Substitutions in a minibinder against an Aurantiacibacter winged helix protein

The starting design was a helical minibinder of 74 residues, modelled against a winged helix DNA-binding protein from Aurantiacibacter. It sat with its second helix along a helix near the target's C-terminus.

Target sequence: MAKNNDRLGRMFGDAYELWQRETYGGLAADGMSDIRPAHSPVFRHISARGSRVVDLAQLAGMTKQSMAYLVNSLAEAGYVQVESDPQDGRARLVRLTAKGEQADKTLASRSRAFEARVQHSIGAERMEDLKSLVAAVLDAHGGDLDR

Starting design: SEREEAEAFVRRFKRDLAARGMSQPRAARAGYVLRRLLASRDEDEREEGRAQIRKFVDAVGVSPEMEELLRRVL

In silico complex, binder last:
Amino acid sequence: MAKNNDRLGRMFGDAYELWQRETYGGLAADGMSDIRPAHSPVFRHISARGSRVVDLAQLAGMTKQSMAYLVNSLAEAGYVQVESDPQDGRARLVRLTAKGEQADKTLASRSRAFEARVQHSIGAERMEDLKSLVAAVLDAHGGDLDR
Amino acid sequence: SEREEAEAFVRRFKRDLAARGMSQPRAARAGYVLRRLLASRDEDEREEGRAQIRKFVDAVGVSPEMEELLRRVL
Repeated sequence: MAKNNDRLGRMFGDAYELWQRETYGGLAADGMSDIRPAHSPVFRHISARGSRVVDLAQLAGMTKQSMAYLVNSLAEAGYVQVESDPQDGRARLVRLTAKGEQADKTLASRSRAFEARVQHSIGAERMEDLKSLVAAVLDAHGGDLDR
Repeated sequence: SEREEAEAFVRRFKRDLAARGMSQPRAARAGYVLRRLLASRDEDEREEGRAQIRKFVDAVGVSPEMEELLRRVL
């Protein structure tokens, strides 16, 4: 048996994986069987105005090639469109399509349902504290790059 | 840039709340919510964000200048 290990990094990783399973699980019932948890870095980081693939990769801690693969997969399924950046023709700008926006809303709704279940379990005050402490960690050590 | 202006607004908002007694973790969360609101094009998300920002403001208050800036966003 491994030792009990409550190091913060492990706990964050386990919590993130739980969120992924709760948010992305069962999407086939919503007609979105071509979206997988591996796509979460795209939906989590894509901005309303569109995002460059290199910026998505940096935010997600992934190589540009790995992020491009996820983006192309979503583009083939019709959730995003990829176009040249008007300011830099070599850069690829990624935007949600209408289908992608609907998928994003579904994922947001599932994420909110997950939060509601957690709040039911630990109480509203502790949920508020949890969010505040996570935000404080990000603010003190993540800066603008971790938005 | 637009990103730099948004971050300056968020930093000012957090600072204003903290100056009025909000704990650093709660002020950081208020800043996170404001950042998300400024970036959102979804009206449901924006409405939720406005309600959350109002609760933070009601808790400790902000400067009159910050109230005006928030009015333009909210």

On that second helix, the binder's P25 rested against target S132 and A136, A28 against A135, A136 and D139, and Y32 against L138. Binder R29 lay along target K131 and S132, forming a salt bridge with E128 while close to the positive charge of K131. From the first helix, E2 and K14 formed salt bridges with target R49 and D139, respectively, and E7 sat near the similarly charged D144. In a binder loop, R41 touched target A48.

All structures and binding changes described here came from computation, with nothing measured at the bench. Each mutant was made from the running best, initially the starting design, and compared with it.

The first mutant, E2V, was predicted to bind about as well as the starting design. Glutamate at this first-helix position had formed a salt bridge with target R49, whereas the short, nonpolar valine found no lasting partner. The bridge seemed to contribute little, as is common for charge pairs exposed to water. The substitution was not kept.

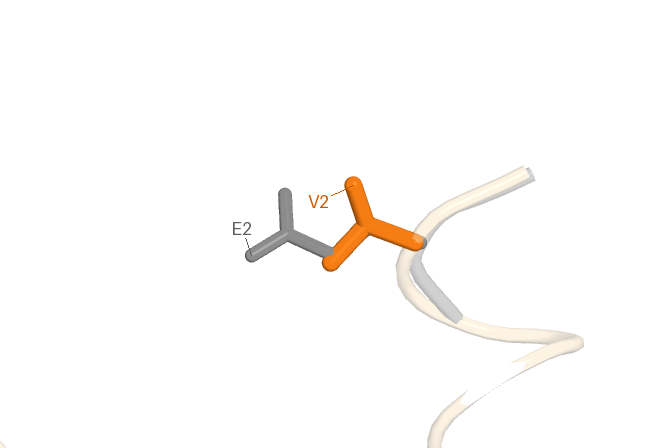
E2V, with the old binder laid onto the new pose and no target residue near enough to draw; in the close-ups, old side chains are gray, new ones orange and target residues blue. Each close-up shows one of several predicted models, with close polar atoms joined by dashes; the text follows the consensus of the predictions, so the two can differ.

With E2S, predicted affinity was again essentially unchanged. The small, polar serine also gave up the bridge to target R49. The pose shifted, with binder R41 moving from target A48 to R49 and binder P25 losing touch with target A136. Since neither valine nor serine carried a cost, the charge at position 2 appeared dispensable, and the starting design remained the running best.

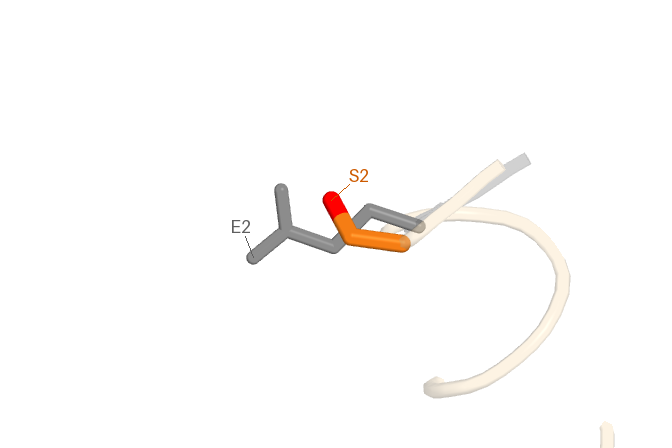
E2S, with the old binder laid onto the new pose and no target residue within drawing range.

D42N left the modelled interface neither better nor worse. Asparagine has nearly the shape of aspartate without its charge, and neither residue made steady contact with the target from this binder loop. The substitution was set aside.

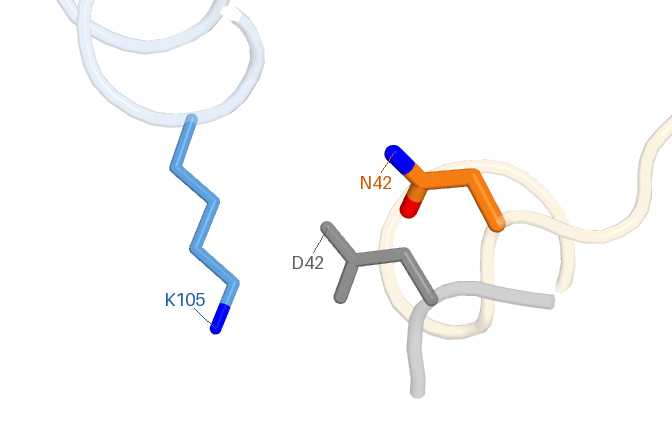
D42N in the binder, shown with target K105.

R3M had no appreciable effect on predicted binding and was not carried forward. It replaced a long, positive side chain on the first helix with a flexible, nonpolar one. Arginine had no stable target partner in this model, and methionine acquired none.

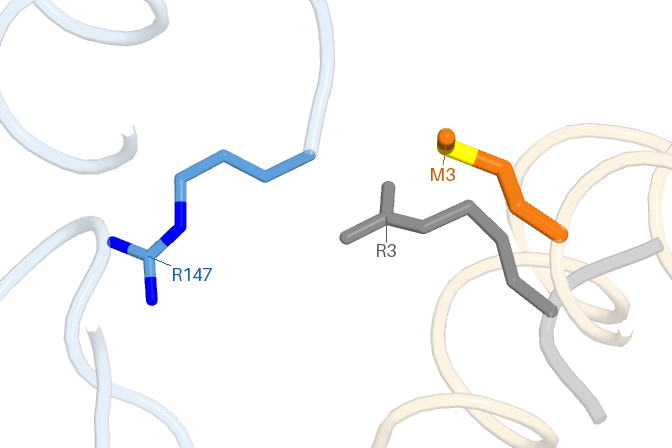
The R3M substitution and target R147.

Predicted affinity also held level with D42E. Glutamate reaches one carbon farther than aspartate, and it touched target A48 where the original loop residue had made no steady contact. The pose shifted too, bringing binder R35 against target L145 and binder R41 against target R49. Additional contacts did not amount to a better design, and D42 stayed.

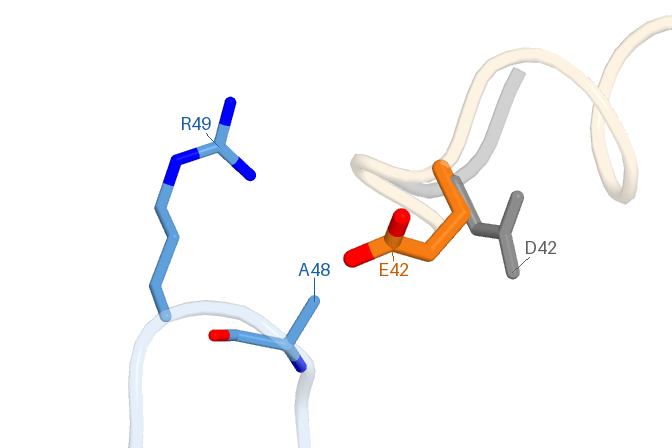
D42E with target A48 and R49, the old binder laid onto the new pose.

The I53V mutant was predicted to bind much like the running best. Valine trimmed one carbon from a third-helix side chain, and neither version engaged the target. Elsewhere, binder P25 lost its contact with target A136, apparently without cost. Isoleucine was retained.

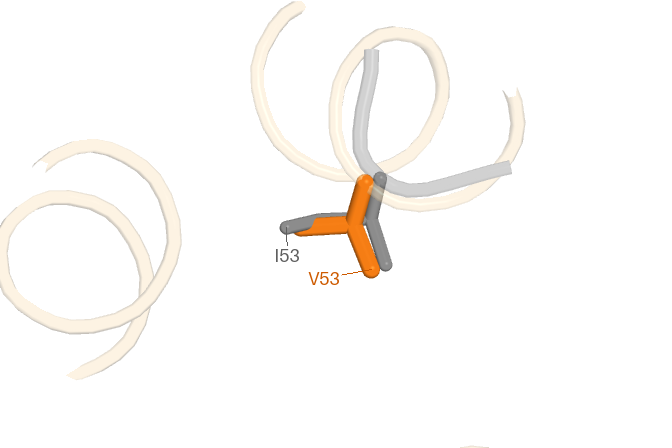
I53V, with no target residue close enough to be shown.

R35K was predicted neither to strengthen nor to weaken binding. Arginine on the second helix had lacked a steady partner, while lysine lay against target D146 and formed a salt bridge with it. The charges were complementary, but D146 sits in the target's C-terminal tail, where mobility and exposure to water may limit the value of such a pair. The running best did not change.

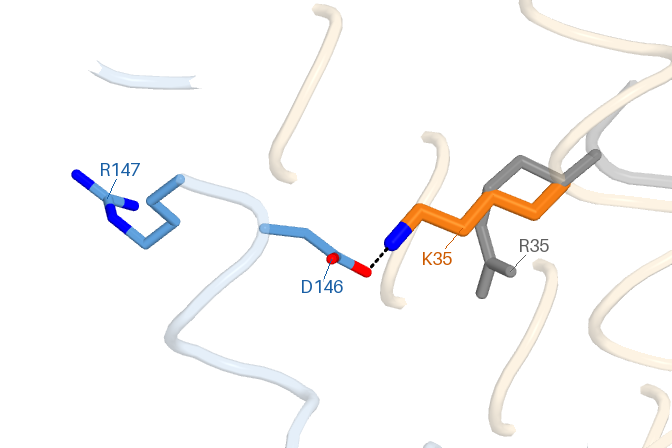
R35K alongside target D146 and R147.

For E48D, predicted affinity stayed about where it had been. The third-helix glutamate had only grazed target R112, and the shorter aspartate made no lasting contact. So marginal an interaction probably left little to lose, and the mutant was not pursued.

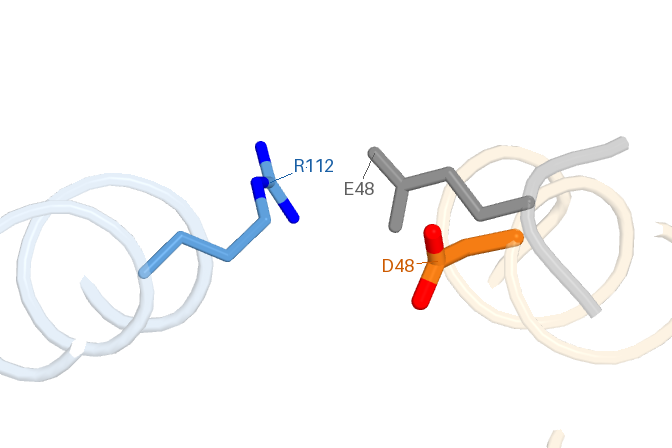
Binder substitution E48D with target R112.

E7D made no clear difference to predicted binding. Shortening this first-helix side chain removed its close approach to target D144, another negative residue. Separating like charges can help, but any repulsion here seemed too mild to matter. E7 remained in the running best.

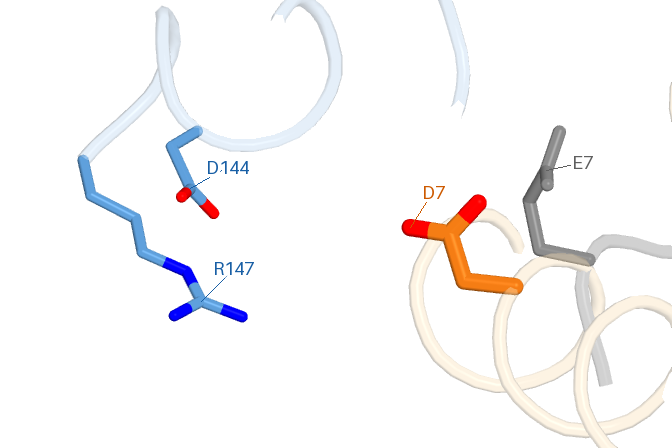
E7D, drawn with target D144 and R147.

The charge reversal E48K likewise left predicted affinity about the same and was not adopted. In place of glutamate's faint contact with target R112, lysine put a positive charge near that arginine, while binder R41 moved from target A48 to R49. Tolerance of both a shorter acid and an opposite charge suggested that position 48 mattered little in the starting design.

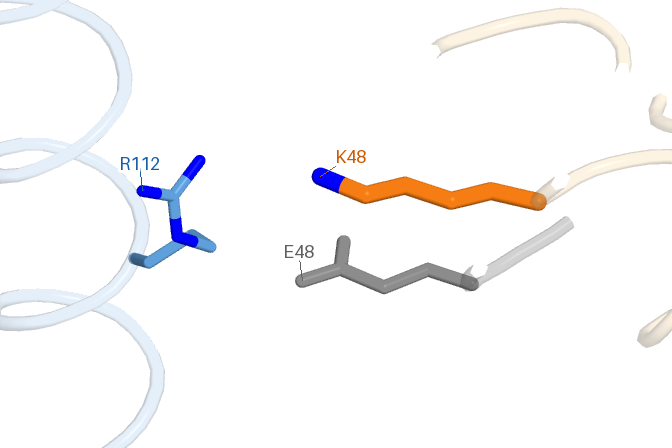
The E48K substitution beside target R112.

With P25S, the modelled interface was about as good as before. Proline, early in the second helix, had rested against target S132 and A136, and serine kept only the S132 contact. The pose shifted, and binder R41 again exchanged target A48 for R49. A small polar residue could evidently serve here too, but it offered no advantage and proline stayed.

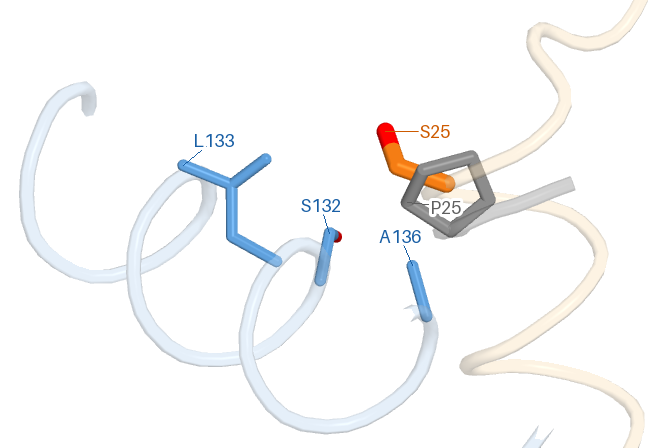
P25S with target S132, L133 and A136.

K14H was predicted to leave binding essentially as it was. Lysine on the first helix had formed a salt bridge with target D139, which the shorter, mostly neutral histidine merely brushed. As at position 2, a charge pair that looked useful could be removed with no evident penalty. The starting design was still the running best.

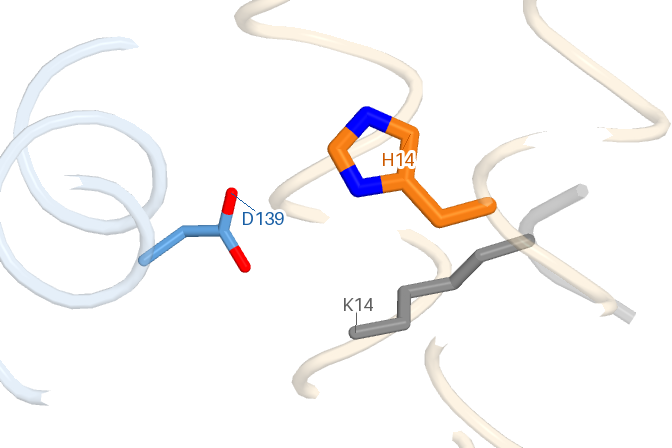
K14H and target D139.

R29Y was predicted to strengthen binding greatly. Arginine on the second helix had formed a salt bridge with target E128, but at the price of placing its charge near target K131. Tyrosine lay against E128, K131 and S132 and made a hydrogen bond to K131. Elsewhere, binder E48 gained a salt bridge with target R112.

The likely explanation was that a neutral ring suited this patch of mixed charge. Glutamate and lysine have nonpolar carbon stems beneath their charged tips, and an aromatic ring can rest on those stems without repelling either residue. This mutant became the running best.

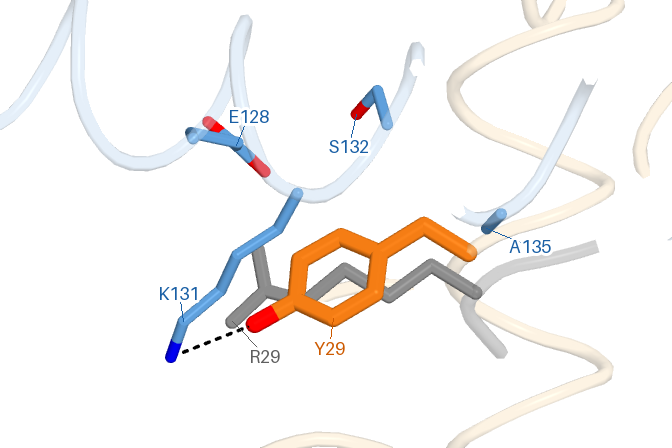
R29Y with target E128, K131, S132 and A135.

Adding R41W produced no real change in predicted affinity. In the running best, this loop arginine touched target I46, S47, A48 and L96, donated a hydrogen bond to the backbone of I46 and formed a salt bridge with D104. Tryptophan lost those polar bonds and lay against A48, L96, E101 and D104. Its broad ring may have made up in surface contact what it gave up in polar bonding. Arginine was kept.

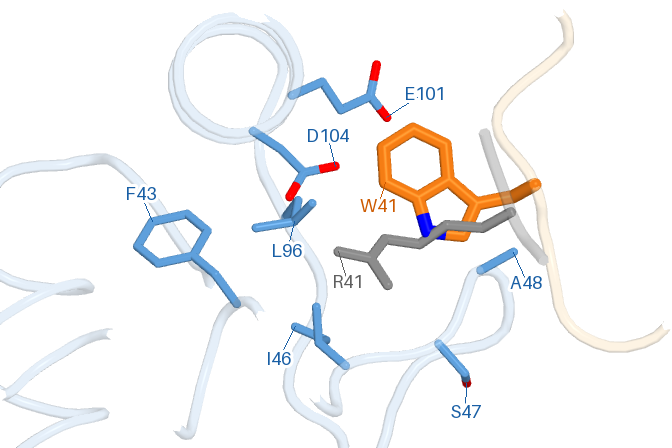
R41W among target F43, I46, S47, A48, L96, E101 and D104.

With L38P, predicted affinity increased. Neither leucine nor proline made steady contact with the target, so direct interactions at this position did not explain the gain. Elsewhere, binder P25 came against target L133, and binder K55 formed a salt bridge with target E128. Proline restricts the backbone and cannot donate the usual helical hydrogen bond, so near the end of the second helix it may have altered how the following loop and helix were presented. The design carrying R29Y and L38P became the running best.

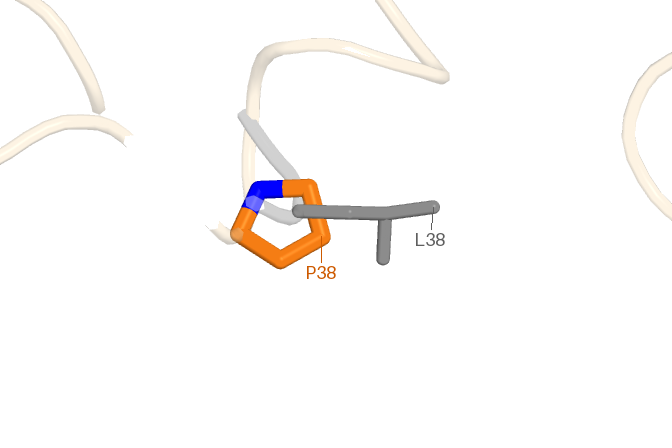
L38P, with no target residue near enough to appear.

The reversion Y29R was predicted to bind far worse. Tyrosine had covered target E128, K131 and S132, whereas arginine restored both the bridge to E128 and the close approach to the positive K131. Salt bridges from binder D44 to target R112 and from binder K55 to target E128 also disappeared.

Tyrosine was thus strongly favored over arginine with or without P38. Its hydrogen bond to K131 was no longer evident in the running best, which pointed to ring packing and the absence of repulsion as the more likely benefits. Y29 was retained.

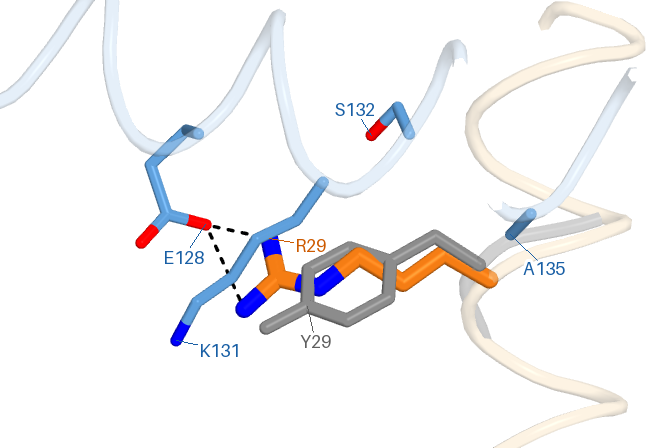
Y29R, shown with target E128, K131, S132 and A135.

The Q52K mutant was predicted to bind about as well as the running best. Glutamine on the third helix had lightly touched target E128. Lysine instead sat near the like charge of target K131, and the bridge from binder K55 to E128 was lost. Neither change had an evident cost, suggesting that this bridge was not essential and that nearness to K131 was not harmful from every position. The substitution was not kept.

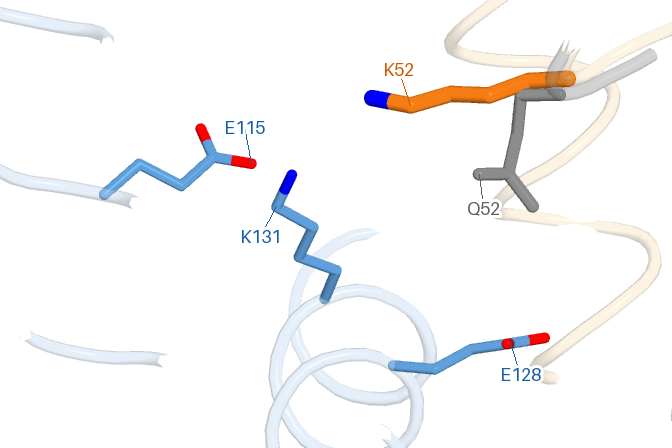
Q52K with target E115, E128 and K131.

The best design overall carried R29Y and L38P. It was predicted to bind far better than the starting design, and its interface was modelled with confidence.

Final design: SEREEAEAFVRRFKRDLAARGMSQPRAAYAGYVLRRLPASRDEDEREEGRAQIRKFVDAVGVSPEMEELLRRVL

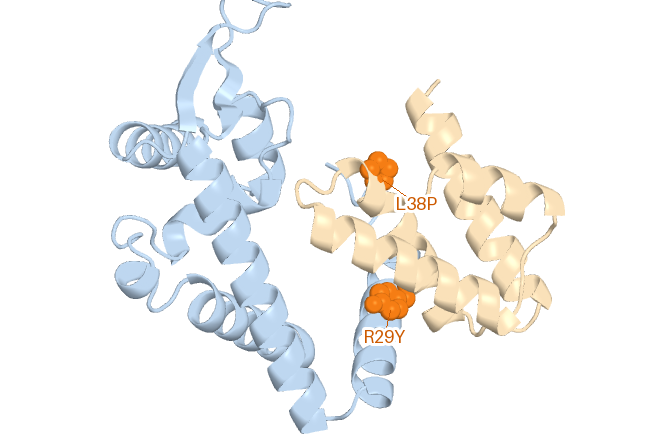
The whole final complex, with the target in pale blue, the binder in pale orange and side chains that differ from the start as orange spheres.

Taken together, the predictions favored a binder whose second helix lay closely along the target helix running from E128 to D139. The clearest preference was at binder position 29, for a neutral tyrosine ring across target E128, K131 and S132. Nearby, the compact P25 met target S132, L133 and A136, though serine had been tolerated there. The small A28 fitted against A135, A136 and D139, and the aromatic Y32 covered L138, but neither was varied. Proline was preferred to leucine at binder position 38, apparently for an indirect reason.

A second patch, around target A48, L96 and D104, accepted either large side chain tried at binder position 41. In the final design, R41 bridged to D104 and hydrogen bonded to the backbone of F43 and I46. Other polar contacts joined binder R3 to target D144, K14 to D139, R26 and K55 to E128, D42 and D44 to R112, and R36 to the backbone of L145. None of these was shown to be individually necessary.

The main thing the predictions argued against was arginine at position 29, despite its attractive salt bridge. They also gave little reason to chase isolated charge pairs at the rim. They favored keeping the aromatic ring on the target helix, with proline near the end of the binder helix that carried it.